Q: The target is the energy transducer TonB from Rubrivivax gelatinosus.

Target sequence: PVLGVQVDQAEVLHRPALTTSPPAPRSASPTIISARSCAPTREDYPPAAVRAEATGMTRVRFNVDASGRVSGSELVRSAGPSREHKLLDRIAMSKLSQCQFKPGTDEHGNPVGGQATVEYVWNLE

Starting nanobody, numbered sequentially: QVQLVESGGGSVQAGGSLRLSCAASGRTSSIRSMAWFRQAPGKERENVAVIVLGTTVIYYAESVKGRFTISRDNAKNTVYLQMNSLKPEDTAVYYCAALELRGLFTTDKEQYDYWGQGTQVTVSS

Predicted complex (target, then binder):
């Protein structure tokens, strides 16, 4: 089975939906492109959170439009229960919302809006 | 800048166990996560497990959950993969990989910065 000459193969991260008969582009969720330029850095770790030794994983679900831009966000899991953890969550959401994404695709390979889940691990090292 | 060397591969009968080691050397302080991948003949290299260094965050591929354990020896810059209840379908070259990206982790082989040479694991029925 041949997908065609110009099929854009998005990185499928979680649960690709495969519906092919004959070969058709699979739908795909948006994926982050240049995380190194937009993700929180060491300087973004708030001093209060460092003093409190707040660590954990923030999980965010982003709505990504057909151009690859974040159009909305939802905190799915907090890094932890404290005020400092909630501060970390806000920073992760704010910084990661600035990232460019490769847009999702429909069954025909056309760019469409979709959702991407991103997990950011806060550690003190 | 970073070198990864796998060891511990070999042949074992189904139901047996093996422990793989990945020793990191060079500029290891920049590594934020490490992973095991495997490639069976004729198949794409696939993620087996990920560990985010300095944290308790660990991911396993569904096919190995409950049988494989990734762990780290902080003193030696070494990551291990304990493989129990091995099956013939676990036969593959196992690769260690390292990623310098702070906070984010991935199962996408294309994102990893450093790779070891691989170690062969063969499980006979």

A: All structures and outcomes here come from computer prediction, and none has been confirmed by experiment.

Q: What do L101->W, R102->G, G103->S and L104->I do together in the nanobody's CDR3?

A: The variant is predicted to bind far more weakly than the starting design, which remains the reference. Originally, L101 rests against target A35 and R36, R102 meets target R42 and E125, G103 hydrogen-bonds backbone to backbone with target V121, and L104 touches target A35, L96 and Y120. The variant has no reliable pose, and no single edit can be blamed.

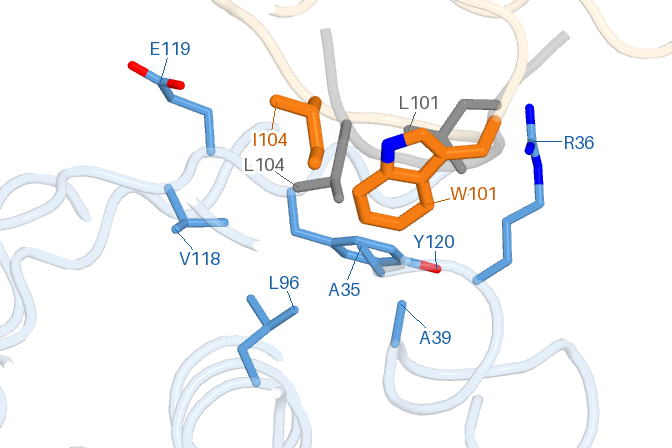
L104->I and L101->W near target A35, R36 and Y120, with old side chains gray, new ones orange and target residues blue. These views use one predicted model apiece and draw its polar contacts as dashes; some don't hold up in repeat predictions, and the text doesn't count them.

Q: And G103->W alone?

A: Predicted affinity falls sharply, with no dependable binding pose. Glycine lacks a side chain, which probably lets the loop approach the target strand at V121 closely enough to pair backbones. Tryptophan may not fit.

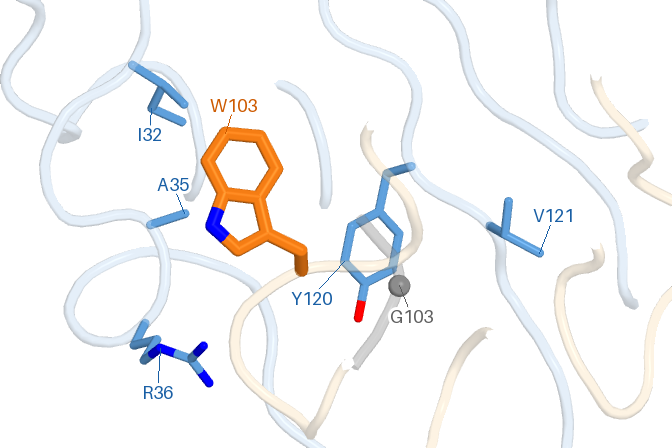
G103->W overlaid on the earlier pose, near target A35, Y120 and V121.

Q: What about L104->A?

A: It scores far below the reference in the prediction, and its placement is uncertain. Leucine reaches target A35, L96 and Y120, so trimming it to a methyl group probably removes important hydrophobic packing.

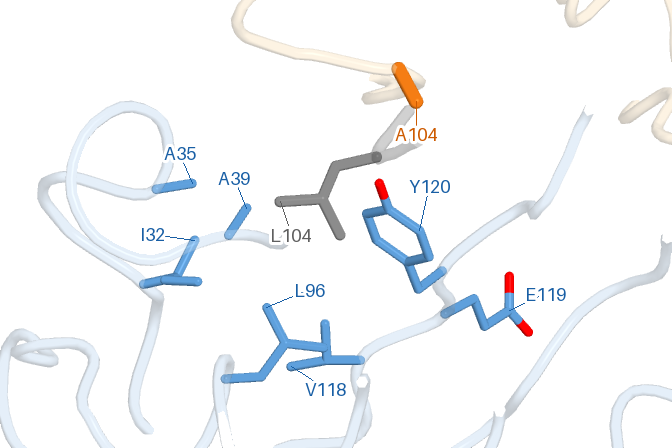
L104->A overlaid on the earlier pose, near target A35, L96 and Y120.

Q: Suppose V52->L and G54->N in CDR2 accompany L101->A and L104->F?

A: That comes out far behind in the prediction. In the reference, V52 leans on target V121, and G54 grazes target N123 and E125. Shrinking L101 while enlarging L104 could spoil the fit around target A35, but no clear pose emerges to show it.

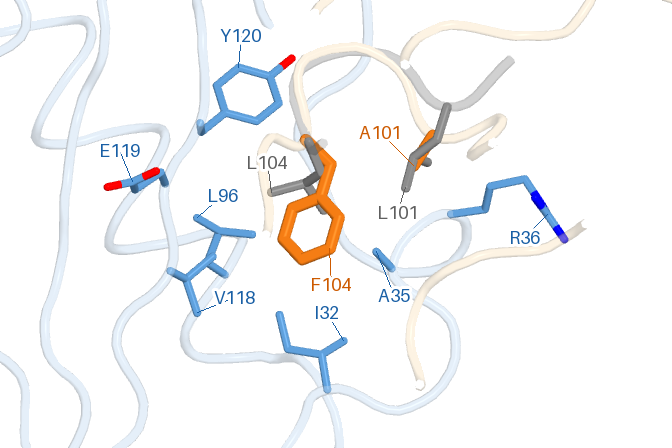
L104->F and L101->A near target A35, R36 and Y120.

Q: How does L104->Y with Q111->L fare?

A: Predicted binding is much weaker, again without a settled pose. Q111, also in CDR3, only brushes target R36 in the reference. Tyrosine may be too bulky or polar for leucine's site, though its effect isn't isolated.

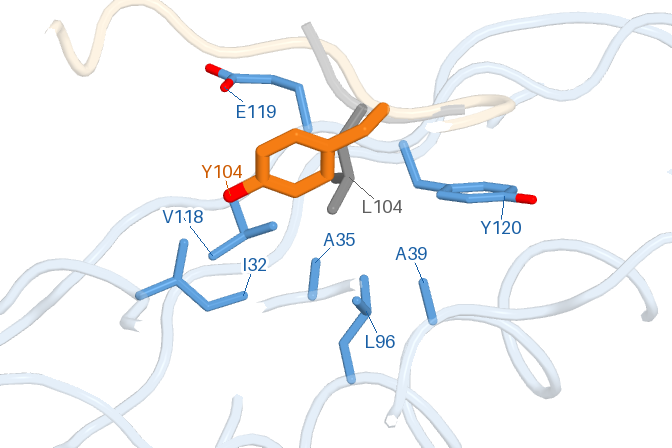
L104->Y near target A35, L96 and Y120.

Q: What happens with G54->D, L101->R, G103->A and D108->E?

A: Predicted affinity drops steeply, and the nanobody cannot be placed reliably. G54 and D108 had only marginal contacts. Arginine at 101 might repel target R36, and alanine at 103 might crowd the backbone pairing, but both are inferences.

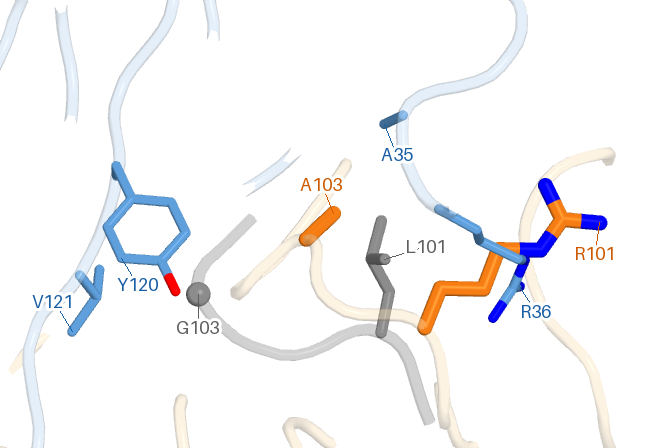
G103->A and L101->R overlaid on the earlier pose, near target R36 and V121.

Q: What does Y59->N do in CDR2?

A: It is predicted to bind far more tightly and becomes the reference. Neither tyrosine nor asparagine makes a lasting target contact there, and elsewhere binder L104 loses its packing against target Y120. The contacts don't explain the gain.

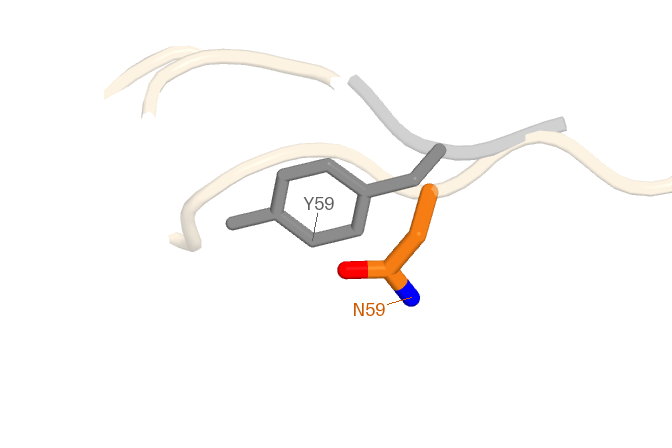
Y59->N, with no target residue close enough to be drawn.

Q: And L101->I with G103->I?

A: The pair falls far below the reference in the prediction, with no trustworthy pose. These positions face target A35 and R36, and target V121, respectively. Crowding at 103 would fit the tryptophan result, although the edit at 101 may contribute.

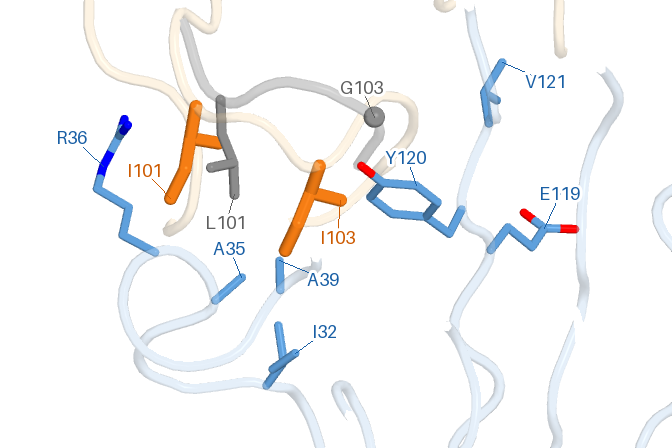
G103->I and L101->I overlaid on the earlier pose, near target A35, R36 and V121.

Q: What about E100->I with L101->V, both in CDR3?

A: Predicted affinity rises, and both edits carry forward. E100 hardly touched target R36, whereas isoleucine packs against it, plausibly using the hydrocarbon portion of the arginine. V101 keeps leucine's contacts with target A35 and R36. A close approach between binder R32 and the similarly charged target R42 also disappears. The two edits' contributions can't be separated.

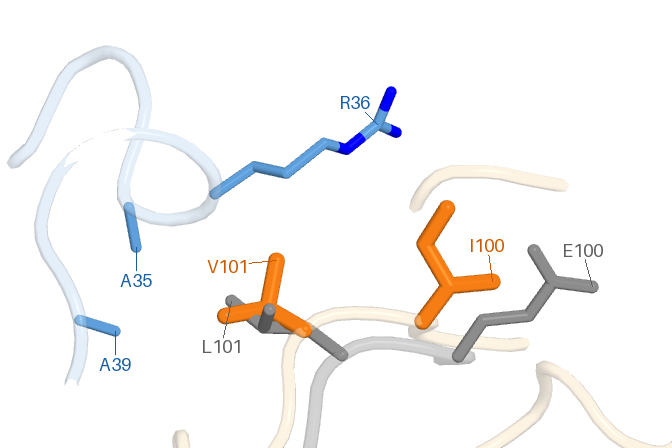
L101->V and E100->I near target A35, R36 and A39.

Q: How does R102->F do?

A: It is predicted to bind more weakly, so the reference stays. Arginine packs against target T41 and R42 and hydrogen-bonds to the backbone of target E125, though it sits near R42's positive charge. Phenylalanine keeps the packing, adds target Y45 and forms a backbone hydrogen bond to target Y120. Losing the E125 bond may outweigh those gains here.

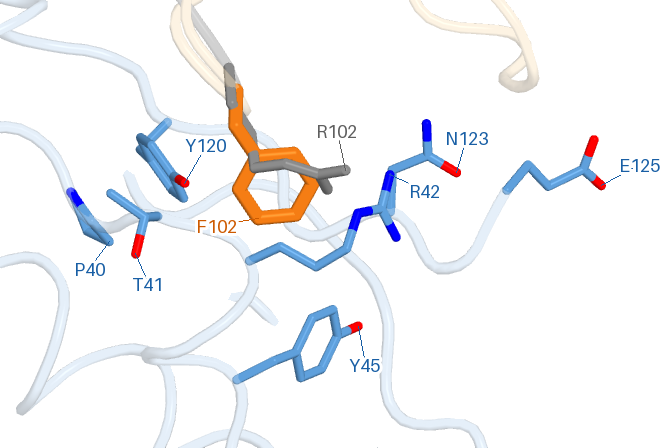
R102->F near target T41, R42, Y45 and E125.

Q: What if R102->F comes with R32->N in CDR1, and V52->L and T56->R in CDR2?

A: This comes out ahead in the prediction, and all four edits enter the reference. F102 now reaches target W122 as well as T41, R42 and Y45, with the same bond to Y120. L52 keeps valine's contact with target V121, position 32 shifts from grazing target E125 to grazing N123, and position 56 still has no stable contact.

Elsewhere, binder F105 takes up packing on target V121 as binder V57 loses it, and binder Q111 gains a hydrogen bond to the backbone of target A35. Phenylalanine's value at 102 apparently depends on the accompanying edits, though which ones is unclear.

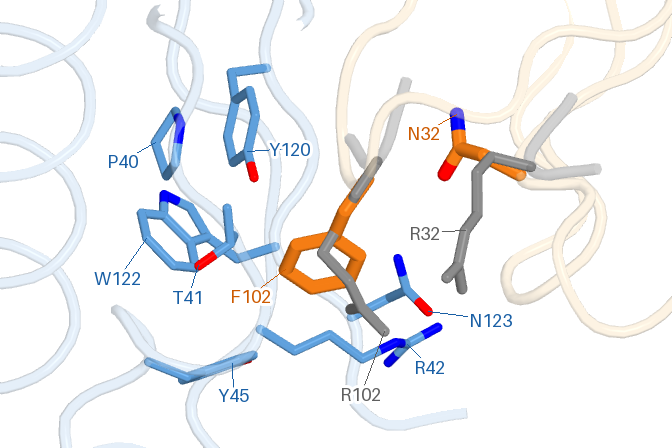
R102->F and R32->N near target R42, Y45, W122 and N123.

Q: What do G54->L and F102->Y do?

A: Predicted affinity falls a long way. L54 presses against target N123 and E125, which glycine only skimmed. Y102 gains a hydrogen bond to the backbone of target N123 and packs on Y120, but loses Y45 and W122. Binder D108 also picks up target T31. The hydroxyl may pull the ring from its aromatic neighbours, or L54 may crowd the interface.

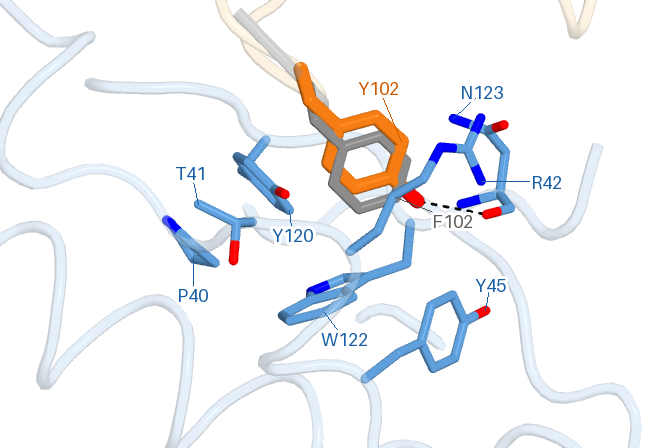
F102->Y near target Y45, Y120, W122 and N123.

Q: And F102->M, G103->L, F105->L and D113->Y, all in CDR3?

A: The variant is predicted to bind much more weakly and has no credible pose. Besides altering 102 and 103, it replaces F105, which covers target M57, E119 and V121, and removes D113's salt bridge with target R36. Any of these changes could matter.

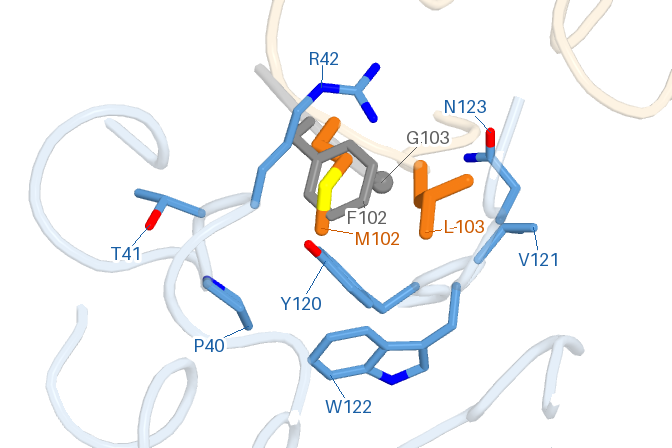
F102->M and G103->L overlaid on the earlier pose, near target R42, V121 and W122.

Q: How about G54->N with F102->R?

A: It scores below the reference in the prediction. N54, like glycine, only skims target N123 and E125. R102 hydrogen-bonds to their backbones, but gives up target T41, Y45, W122 and the Y120 bond, and lies near the positive target R42. Binder F105 also loses target V121. The lost packing is a plausible cause, though N54 may share responsibility.

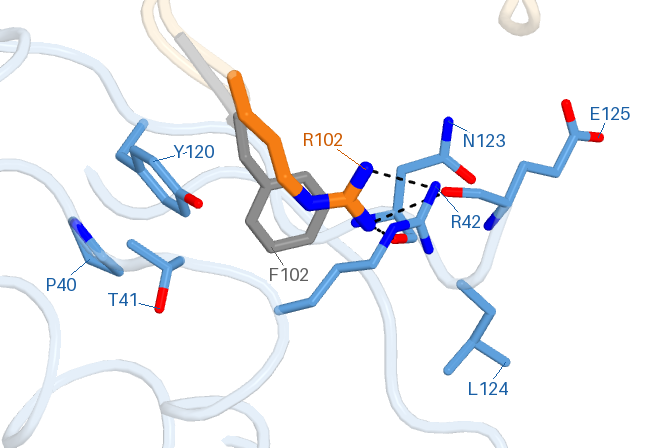
F102->R near target R42, N123 and E125.

Q: What comes of V101->A with F105->L?

A: Predicted binding weakens greatly. Alanine loses target A35 and scarcely reaches R36. Leucine keeps no stable contact, whereas F105 had both its packing and a backbone pairing with target E119. Both smaller side chains probably leave target surface uncovered.

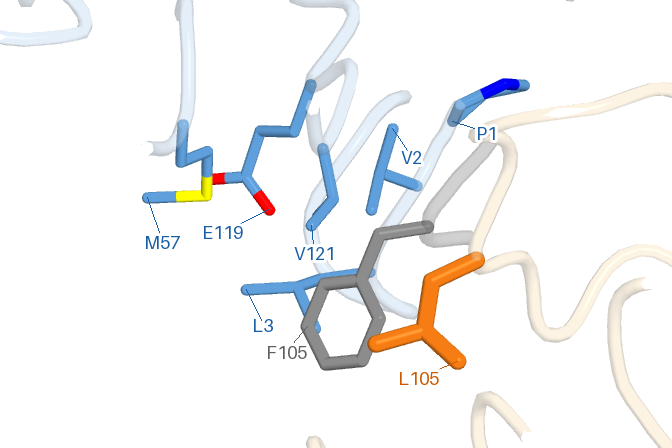
F105->L near target M57, E119 and V121.

Q: And F105->Y alone?

A: It lands far behind in the prediction. Tyrosine keeps the packing on target M57 and E119 and the backbone bond, but loses V121. The added hydroxyl may suit this largely nonpolar patch poorly, though that contact change seems small for such a drop.

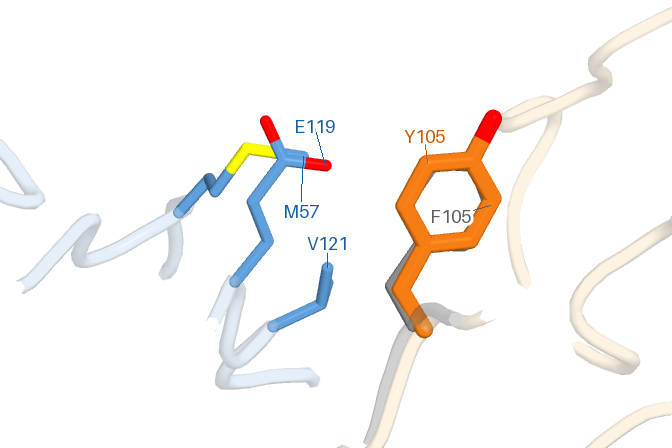
F105->Y near target M57, E119 and V121.

Q: Which design is best overall?

A: The one carrying R32->N, V52->L, T56->R, Y59->N, E100->I, L101->V and R102->F. It is predicted to bind far more tightly than the start, with a confidently modelled interface.

Final sequence: QVQLVESGGGSVQAGGSLRLSCAASGRTSSINSMAWFRQAPGKERENVAVILLGTRVINYAESVKGRFTISRDNAKNTVYLQMNSLKPEDTAVYYCAALIVFGLFTTDKEQYDYWGQGTQVTVSS

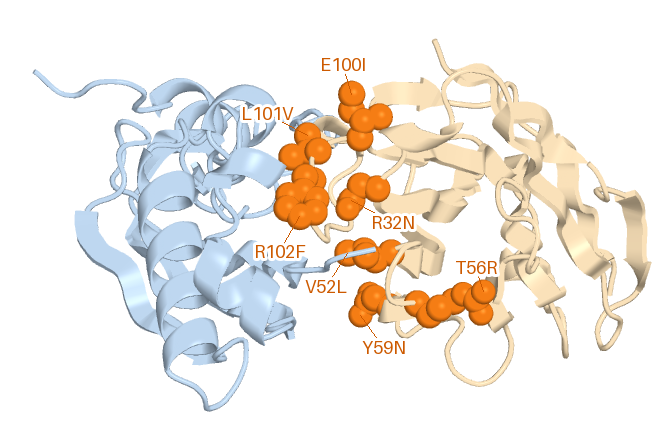
The final complex, with the target pale blue, the binder pale orange and side chains that differ from the start as orange spheres.

Q: What does this target want from a binder?

A: The predictions favor a hydrophobic CDR3 that pairs its backbone with the target strand from E119 to V121. On the binder, that means glycine at 103, leucine at 104 against target A35, and phenylalanine at 105 over target M57, E119 and V121. Aliphatic I100 and V101 cover target R36. Phenylalanine at 102 nestles beside target Y45 and W122, but is favored only alongside the CDR1 and CDR2 edits.

Around that core, binder D113 forms a salt bridge with target R36, Q111 hydrogen-bonds to the backbones of target I32 and A35, and L52 and T55 rest on target V121 and N123. None of these four is tested alone. Asparagine at 59 is strongly favored despite making no stable contact.

The clearest things to avoid are tryptophan at 103, alanine at 104 and tyrosine at 105. Every other variant that changes those positions, or G54, also fares worse in the predictions, though always with other edits present.